The surface this binder covered combined an arginine-rich helix, a short strand and a loop carrying a phenylalanine. It belonged to ribosomal RNA small subunit methyltransferase I from Synergistota. Every structure and outcome here came from a model's predictions, and nothing was measured in the laboratory.

The target sequence: MLYIVPTPVGNLEDMTARAARVLSEADFIACEDTRTSLPLLRRFGITRPLVAYHSFNERGRADSILERLARGESCALISDAGTPGISDPGYELIRRCIEAEIPVTALPGPTAFVPALIVSGLPPYPFLFYGFLPDGMGDRERAIRSVAGLPWTLIFYVSPHKAERHVAHLLELLGDRRAALVREVSKIYEEARRGPLSSIAKSLADGVKGELVLVVEGASADAGGAEGDWMERARELAAAGLSSREVVKTISREYSVSKNEVKTFLFRKDGPDSEGAGDPCDTGRSTT

The starting binder, a 90-residue miniprotein: QELSPEDQEFKDEVISQMRALYEELKREQGKPPPEEEFIFQAFDQAFEYAQEKGDGSDLFNYEKADLEQVELFAEFVDEIGEEIYEELSQ

Computed backbone of the complex, before any changes:
Amino acid sequence: MLYIVPTPVGNLEDMTARAARVLSEADFIACEDTRTSLPLLRRFGITRPLVAYHSFNERGRADSILERLARGESCALISDAGTPGISDPGYELIRRCIEAEIPVTALPGPTAFVPALIVSGLPPYPFLFYGFLPDGMGDRERAIRSVAGLPWTLIFYVSPHKAERHVAHLLELLGDRRAALVREVSKIYEEARRGPLSSIAKSLADGVKGELVLVVEGASADAGGAEGDWMERARELAAAGLSSREVVKTISREYSVSKNEVKTFLFRKDGPDSEGAGDPCDTGRSTT
Amino acid sequence: QELSPEDQEFKDEVISQMRALYEELKREQGKPPPEEEFIFQAFDQAFEYAQEKGDGSDLFNYEKADLEQVELFAEFVDEIGEEIYEELSQ
């Protein structure tokens, strides 16, 4: 059986009793970095054989681990911190185990992004956990744009030495949304910095240390809808046969848009109620 | 500081394995490997050798080592790896 075993993210007291037992009883332990994992395991008196399993040996080592599991050995998979299989090479091993009908179970335990989401002050669901953004600018732009329109809270892992660059890029493409940067999750001196992305980006100019989780507010109906959503809705209401007066009343009530803005949209040259118009009654609201 | 004959034998084998690892990575990549990649893999290889030897070296007995001994082993292996990398990457 393959056990997916969570490890502490910053506080050794977060090691679960079940995690410690499974690590002590497994036939062997697969870890991402033996150098990092050895001190942790010794702290808990764990002396089971270790094998390294990381991106540089993933294919060949996965074959070896699968062969041992197929013979009936048990393996505990750990990562450097938190739960394996989310942002590390463990997914490929898990997938291959499932395909080979080898039993896989994941133990409950510590992870960094859930506590960060909880203390962010942003809506805790729905959310999208993206993980780490790509380091290449083109790929990063595509990644950010792919989630920019979601009305859900967005969660990113951020490396401290990339934080300034990645947060600035998020600010550029998402706009100045509310966010929280949570540093040192689970440690005694855990810090949460809450505010608009612009404030968080500015604070990173002096550098930052420790593990970072960035939680970003989802797209707002007000931010995305002030120009597009209420205009599309206004067109729909007009097409359904509502009078211009009823459209103005309905839209201004349902959206944070003034009646004058709605009137200006409805009666401009190319508005939904405009007929053969060169009419100067389009002299209302300026464009953004 | 002088090592016992058994500890010197362990060190010599680790050095030999690290030289072979460097040449293998260089062959696979068509150029010298990045130092971080070499040091990372060299440690894994040395640790696996230490596990297989068990009580065969006084430098590190995996089953009996405490936290301080584990950290000293890691420092010992990393120093060798850095020296080998500097030598071979010139």

Each step edited the binder and was compared with the running best.

## Step 1: I39Q and A65L

In the binder's second helix, I39 grazed the target's R35, while loop residue A65 hydrogen-bonded through its backbone to the target's R42. With I39Q and A65L, predicted affinity held level, and the starting design stayed. Q39 made no lasting contact, and L65 kept the bond, which needs no particular side chain.

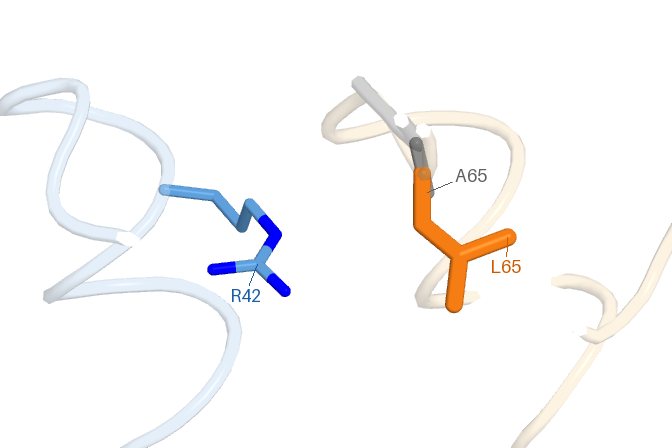
A65L beside the target's R42, with the old side chain gray, the new one orange and target residues blue. Dashes in these pictures mark polar contacts in a single prediction; the text counts only contacts that most of the models share.

## Step 2: Y62F and E63A

The binder's Y62 lay against the target's L38, R42, T47 and R48, hydrogen-bonding to R42 and R48; its loop neighbor E63 brushed R42 and T47. By the model, Y62F with E63A was about as likely to bind, so neither was kept. F62 lost those bonds but packed against L38, R48 and L50, perhaps compensating.

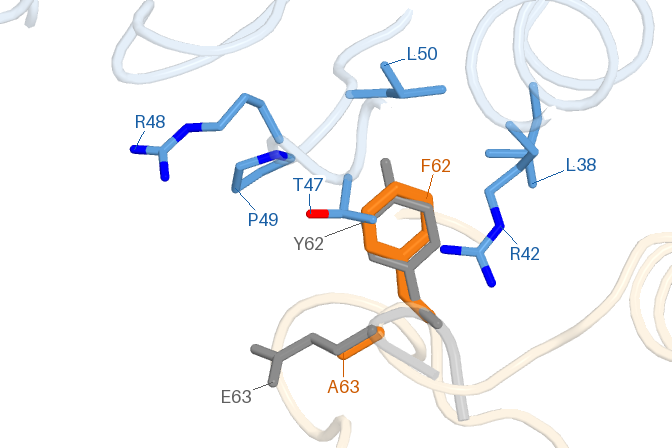
Y62F and E63A with the target's L38, R42 and T47 through L50.

## Step 3: F40K, Q41Y and E48D

In the second helix, F40 touched the target's D33, H54 and F56, Q41 touched F56, and E48 formed a salt bridge with R61. Predicted affinity rose with F40K, Q41Y and E48D, making this the running best.

K40 lay against acidic D33, Y41 met H54 and F56, and D48 kept the bridge. The binder's L21, E24 and L25 also closed around F56, replacing E37. Better charge pairing and burial of that ring were plausible causes, though no edit was isolated.

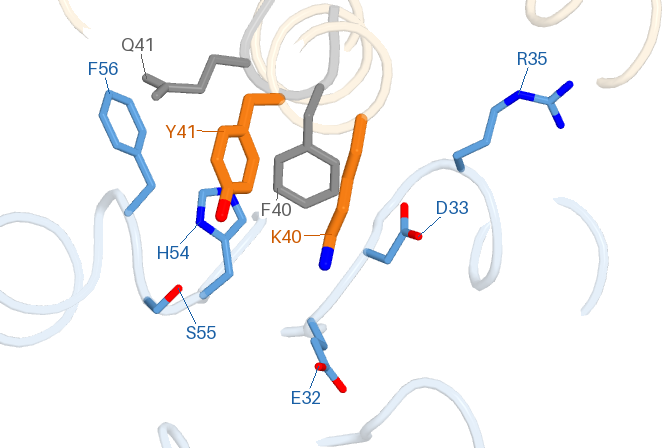
F40K and Q41Y with the target's E32, D33, R35, H54, S55 and F56.

## Step 4: L25F and V70S

L25, in the first helix, touched the target's F56; V70, in the third, nestled against L38, P39 and R42. The L25F, V70S variant was less likely to bind, by the model, and was dropped. F25 still reached F56, but S70 barely met its neighbors, suggesting that small, polar serine left a greasy patch uncovered.

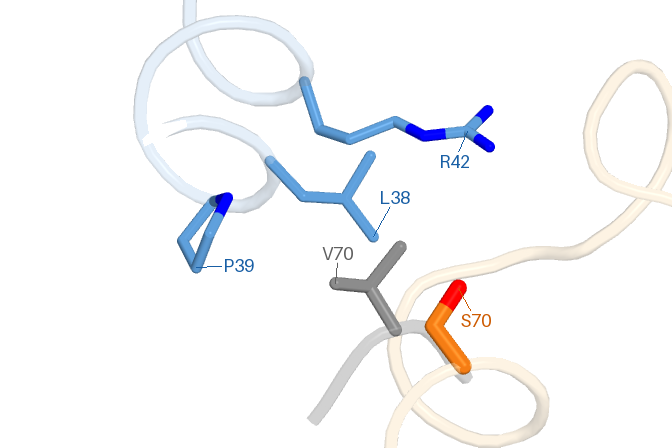
V70S facing the target's L38, P39 and R42.

## Step 5: E24Q, K40L and K64F

The binder's E24 rested on the target's F56, K40 sat by D33, and loop residue K64 skimmed R42. After E24Q, K40L and K64F, predicted affinity fell sharply, and all were discarded. The model could not place this binder with confidence. Removing a positive charge beside the target's acidic E32 and D33 was one possible cause.

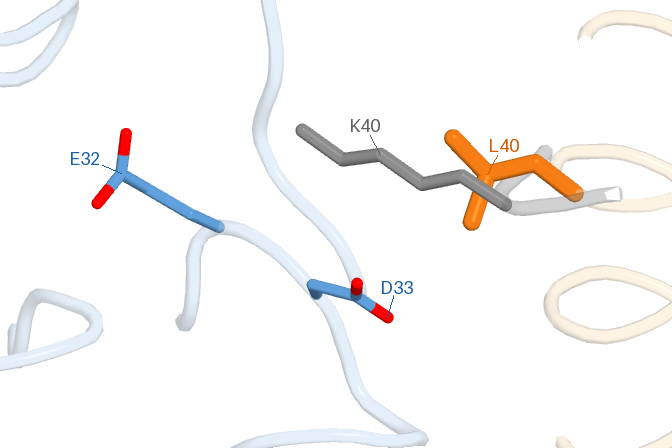
K40L near the target's E32 and D33.

## Step 6: F47L and Q51V

Along the second helix, F47 covered the target's T34, L38 and L50, and Q51 hydrogen-bonded to the L50 backbone. F47L with Q51V made binding more likely, by the model, and both were carried forward.

L47 retained T34 and L38, while V51 had no stable partner. The binder's Y62 now reached the target's P49 and bonded to the L50 backbone, so the smaller side chains may have let it settle against the strand.

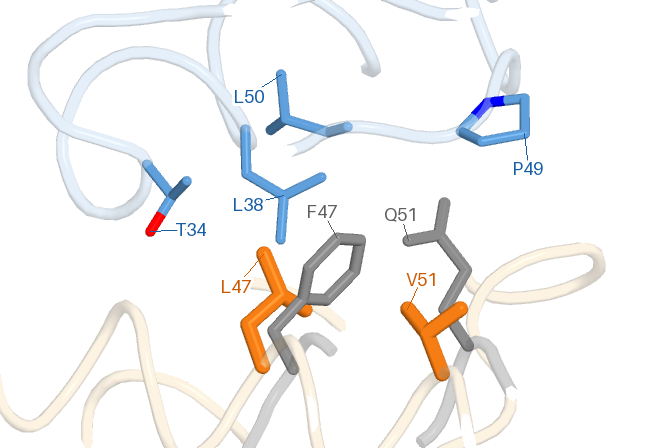
F47L and Q51V with the target's T34, L38, P49 and L50.

## Step 7: K40F and F43L

Here the binder's K40 formed a salt bridge with the target's E32 and touched D33, while F43 lay on T34 and R35. K40F and F43L brought a steep fall in predicted affinity and were rejected. No reliable pose emerged. Losing lysine again looked suspect, although the starting design had managed with F40.

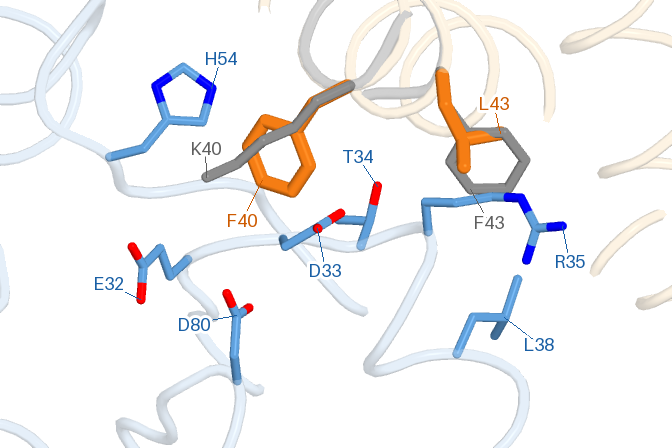
K40F and F43L, laid onto the earlier design's pose, near the target's E32 through R35, L38 and H54.

## Step 8: Y41Q and Y62F

The binder's Y41 touched the target's H54 and F56. Y62 packed against L38, R42 and P49, bonding to R42 and the backbones of R48 and L50. With Y41Q and Y62F, the model found binding far less likely, so both tyrosines stayed.

Q41 kept its partners, but the binder's L25 left F56. Lacking a hydroxyl, F62 lost both bonds to the target's backbone. Since Y62F had been tolerated in step 2, the damage may have come from Y41Q or from the altered surroundings.

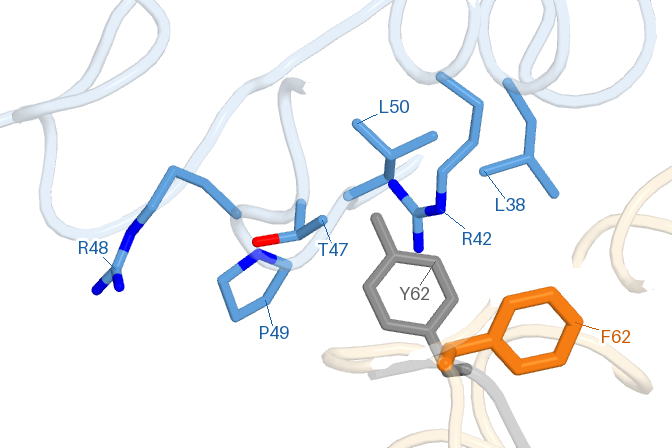
Y62F with the target's L38, R42 and T47 through L50.

## Step 9: L25I and V51Q

The binder's L25 rested against the target's F56, and V51 had no regular contact. Predicted affinity rose with L25I and V51Q, giving a new running best. I25 stayed on F56, and Q51 took back the L50 backbone bond from the binder's Y62. Glutamine's amide plausibly suited that strand edge, hinting that step 6 owed its gain to L47.

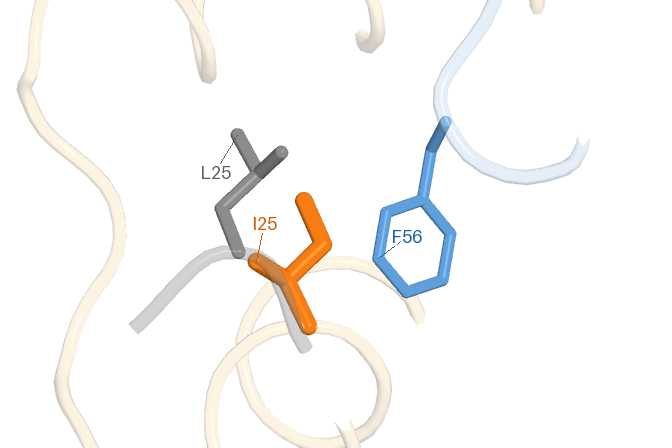
L25I against the target's F56.

## Step 10: Y22F and D66S

Neither Y22, in the first helix, nor loop residue D66 consistently touched the target. Y22F and D66S left predicted affinity much the same and were not retained. F22 remained out of contact and S66 only grazed the target's R42, which probably explained the indifference.

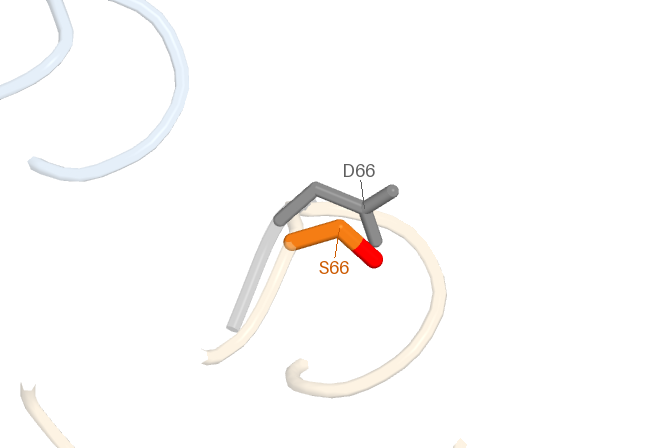
D66S, with no target residue close enough to draw.

## Step 11: Y41H, F43P, A65I and V70T

The binder's Y41 touched the target's S55 and F56, F43 covered T34 and R35, A65 bonded to R42, and V70 met L38, P39 and R42. Under Y41H, F43P, A65I and V70T, predicted affinity plunged, and the running best stood. The binder's position became uncertain. Proline tends to disrupt helices, making P43 a likely culprit, though the other edits could have contributed.

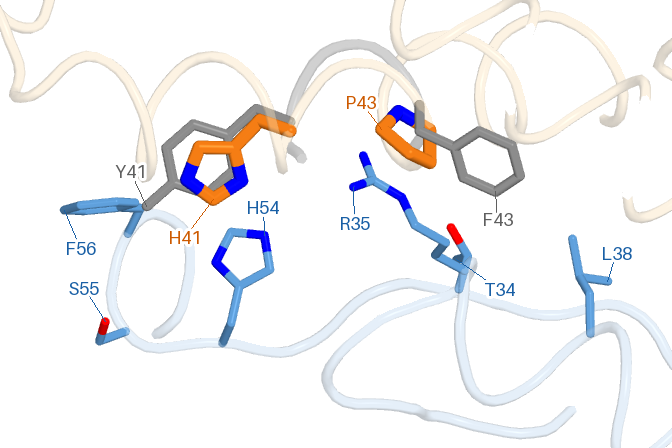
Y41H and F43P with the target's T34, R35, L38 and H54 through F56.

## Step 12: I25L and L47I

The binder's I25 touched the target's F56, while L47 contacted T34 and L38. I25L with L47I was no more or less likely to bind, by the model, and was set aside. Both kept their partners, suggesting that either isomer fitted these sites.

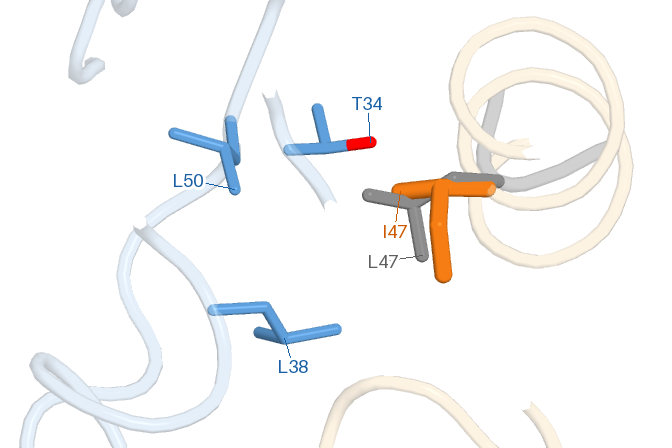
L47I near the target's T34, L38 and L50.

## Step 13: E63F and A65M

In the binder's loop, E63 brushed the target's T47 and A65 bonded to R42. Predicted affinity hardly moved with E63F and A65M, so neither was adopted. F63 reached the target's P49 and M65 preserved the bond, but the binder's Y62 lost its packing on R48, perhaps offsetting any benefit.

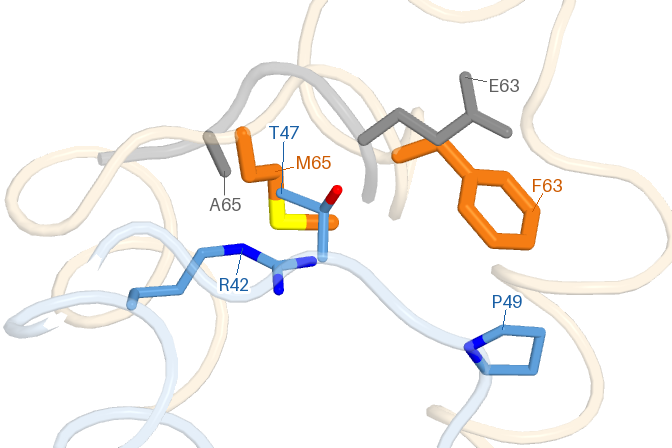
E63F and A65M with the target's R42, T47 and P49.

## Step 14: E36D, F43L, A74I and E79S

The binder's F43 lay on the target's T34 and R35, and A74, in the third helix, touched R35. E36 and E79 had no steady partners. Together, E36D, F43L, A74I and E79S raised predicted affinity and became the running best.

L43 kept its contacts, further implicating K40F in step 7. I74 reached the target's P39, while D36 and S79 stayed clear. The binder's K40 bonded to the H54 backbone, and its D44 left the like-charged D33 and bonded to S55. Added hydrophobic cover and reduced repulsion may both have helped.

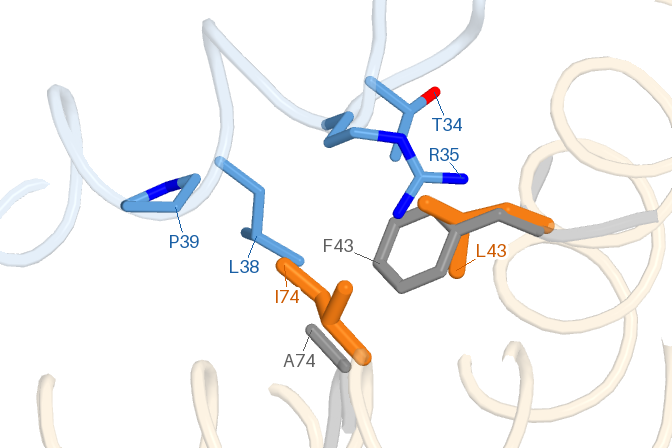
F43L and A74I with the target's T34, R35, L38 and P39.

## Step 15: Y62F and A65V

The binder's Y62 packed against the target's L38, R42, R48 and P49 and bonded to the R48 backbone; both Y62 and A65 bonded through their backbones to R42. Predicted affinity fell with Y62F and A65V, and they were dropped. F62 kept only its R42 bond, while V65 moved onto the target's G45 and T47. The loop apparently shifted, though either edit could have been responsible.

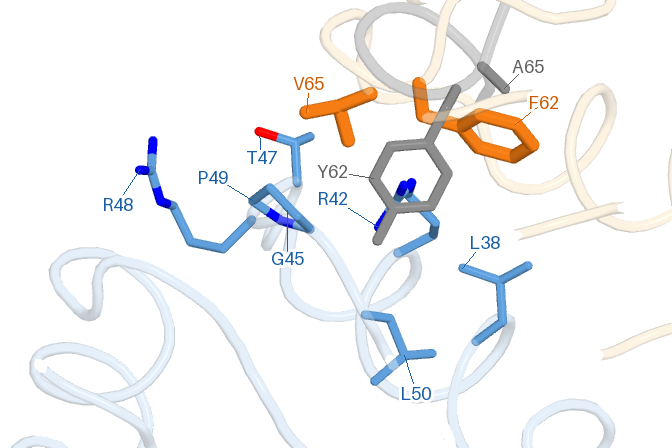
Y62F and A65V with the target's L38, R42, G45 and T47 through L50.

## What the target wanted

The best design came from step 14. By the model, it was far more likely to bind than the start, and its interface was confidently predicted.

Its sequence: QELSPEDQEFKDEVISQMRALYEEIKREQGKPPPEDEFIKYALDQALDYAQEKGDGSDLFNYEKADLEQVELFIEFVDSIGEEIYEELSQ

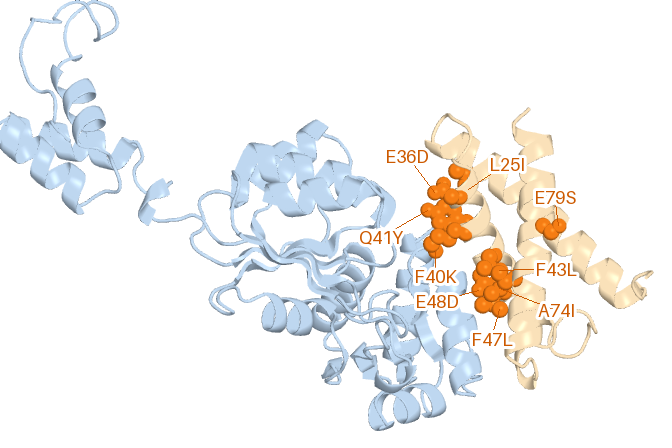
The final complex, with the target pale blue, the binder pale orange and side chains that differ from the start as orange spheres.

The predictions favored surrounding the target's F56 with the binder's L21, E24, I25, E28 and Y41, and covering its helix from T34 to R42 with aliphatic L43, L47, L67, V70 and I74. They also favored polar anchors: binder K40 near the target's E32, D44 at T34 and S55, Q51 and Y62 along the backbone at L50 and R48, and acidic D48 and D78 opposite R61 and R35. Binder position 65, bonding through its backbone, accepted alanine, leucine or methionine.

Edits were always tested in groups, so the warnings remained inferences. The predictions argued against replacing lysine 40 with a hydrophobic residue, putting proline at 43, making 70 polar, or giving up the tyrosines at 41 and 62 once the interface had formed around them.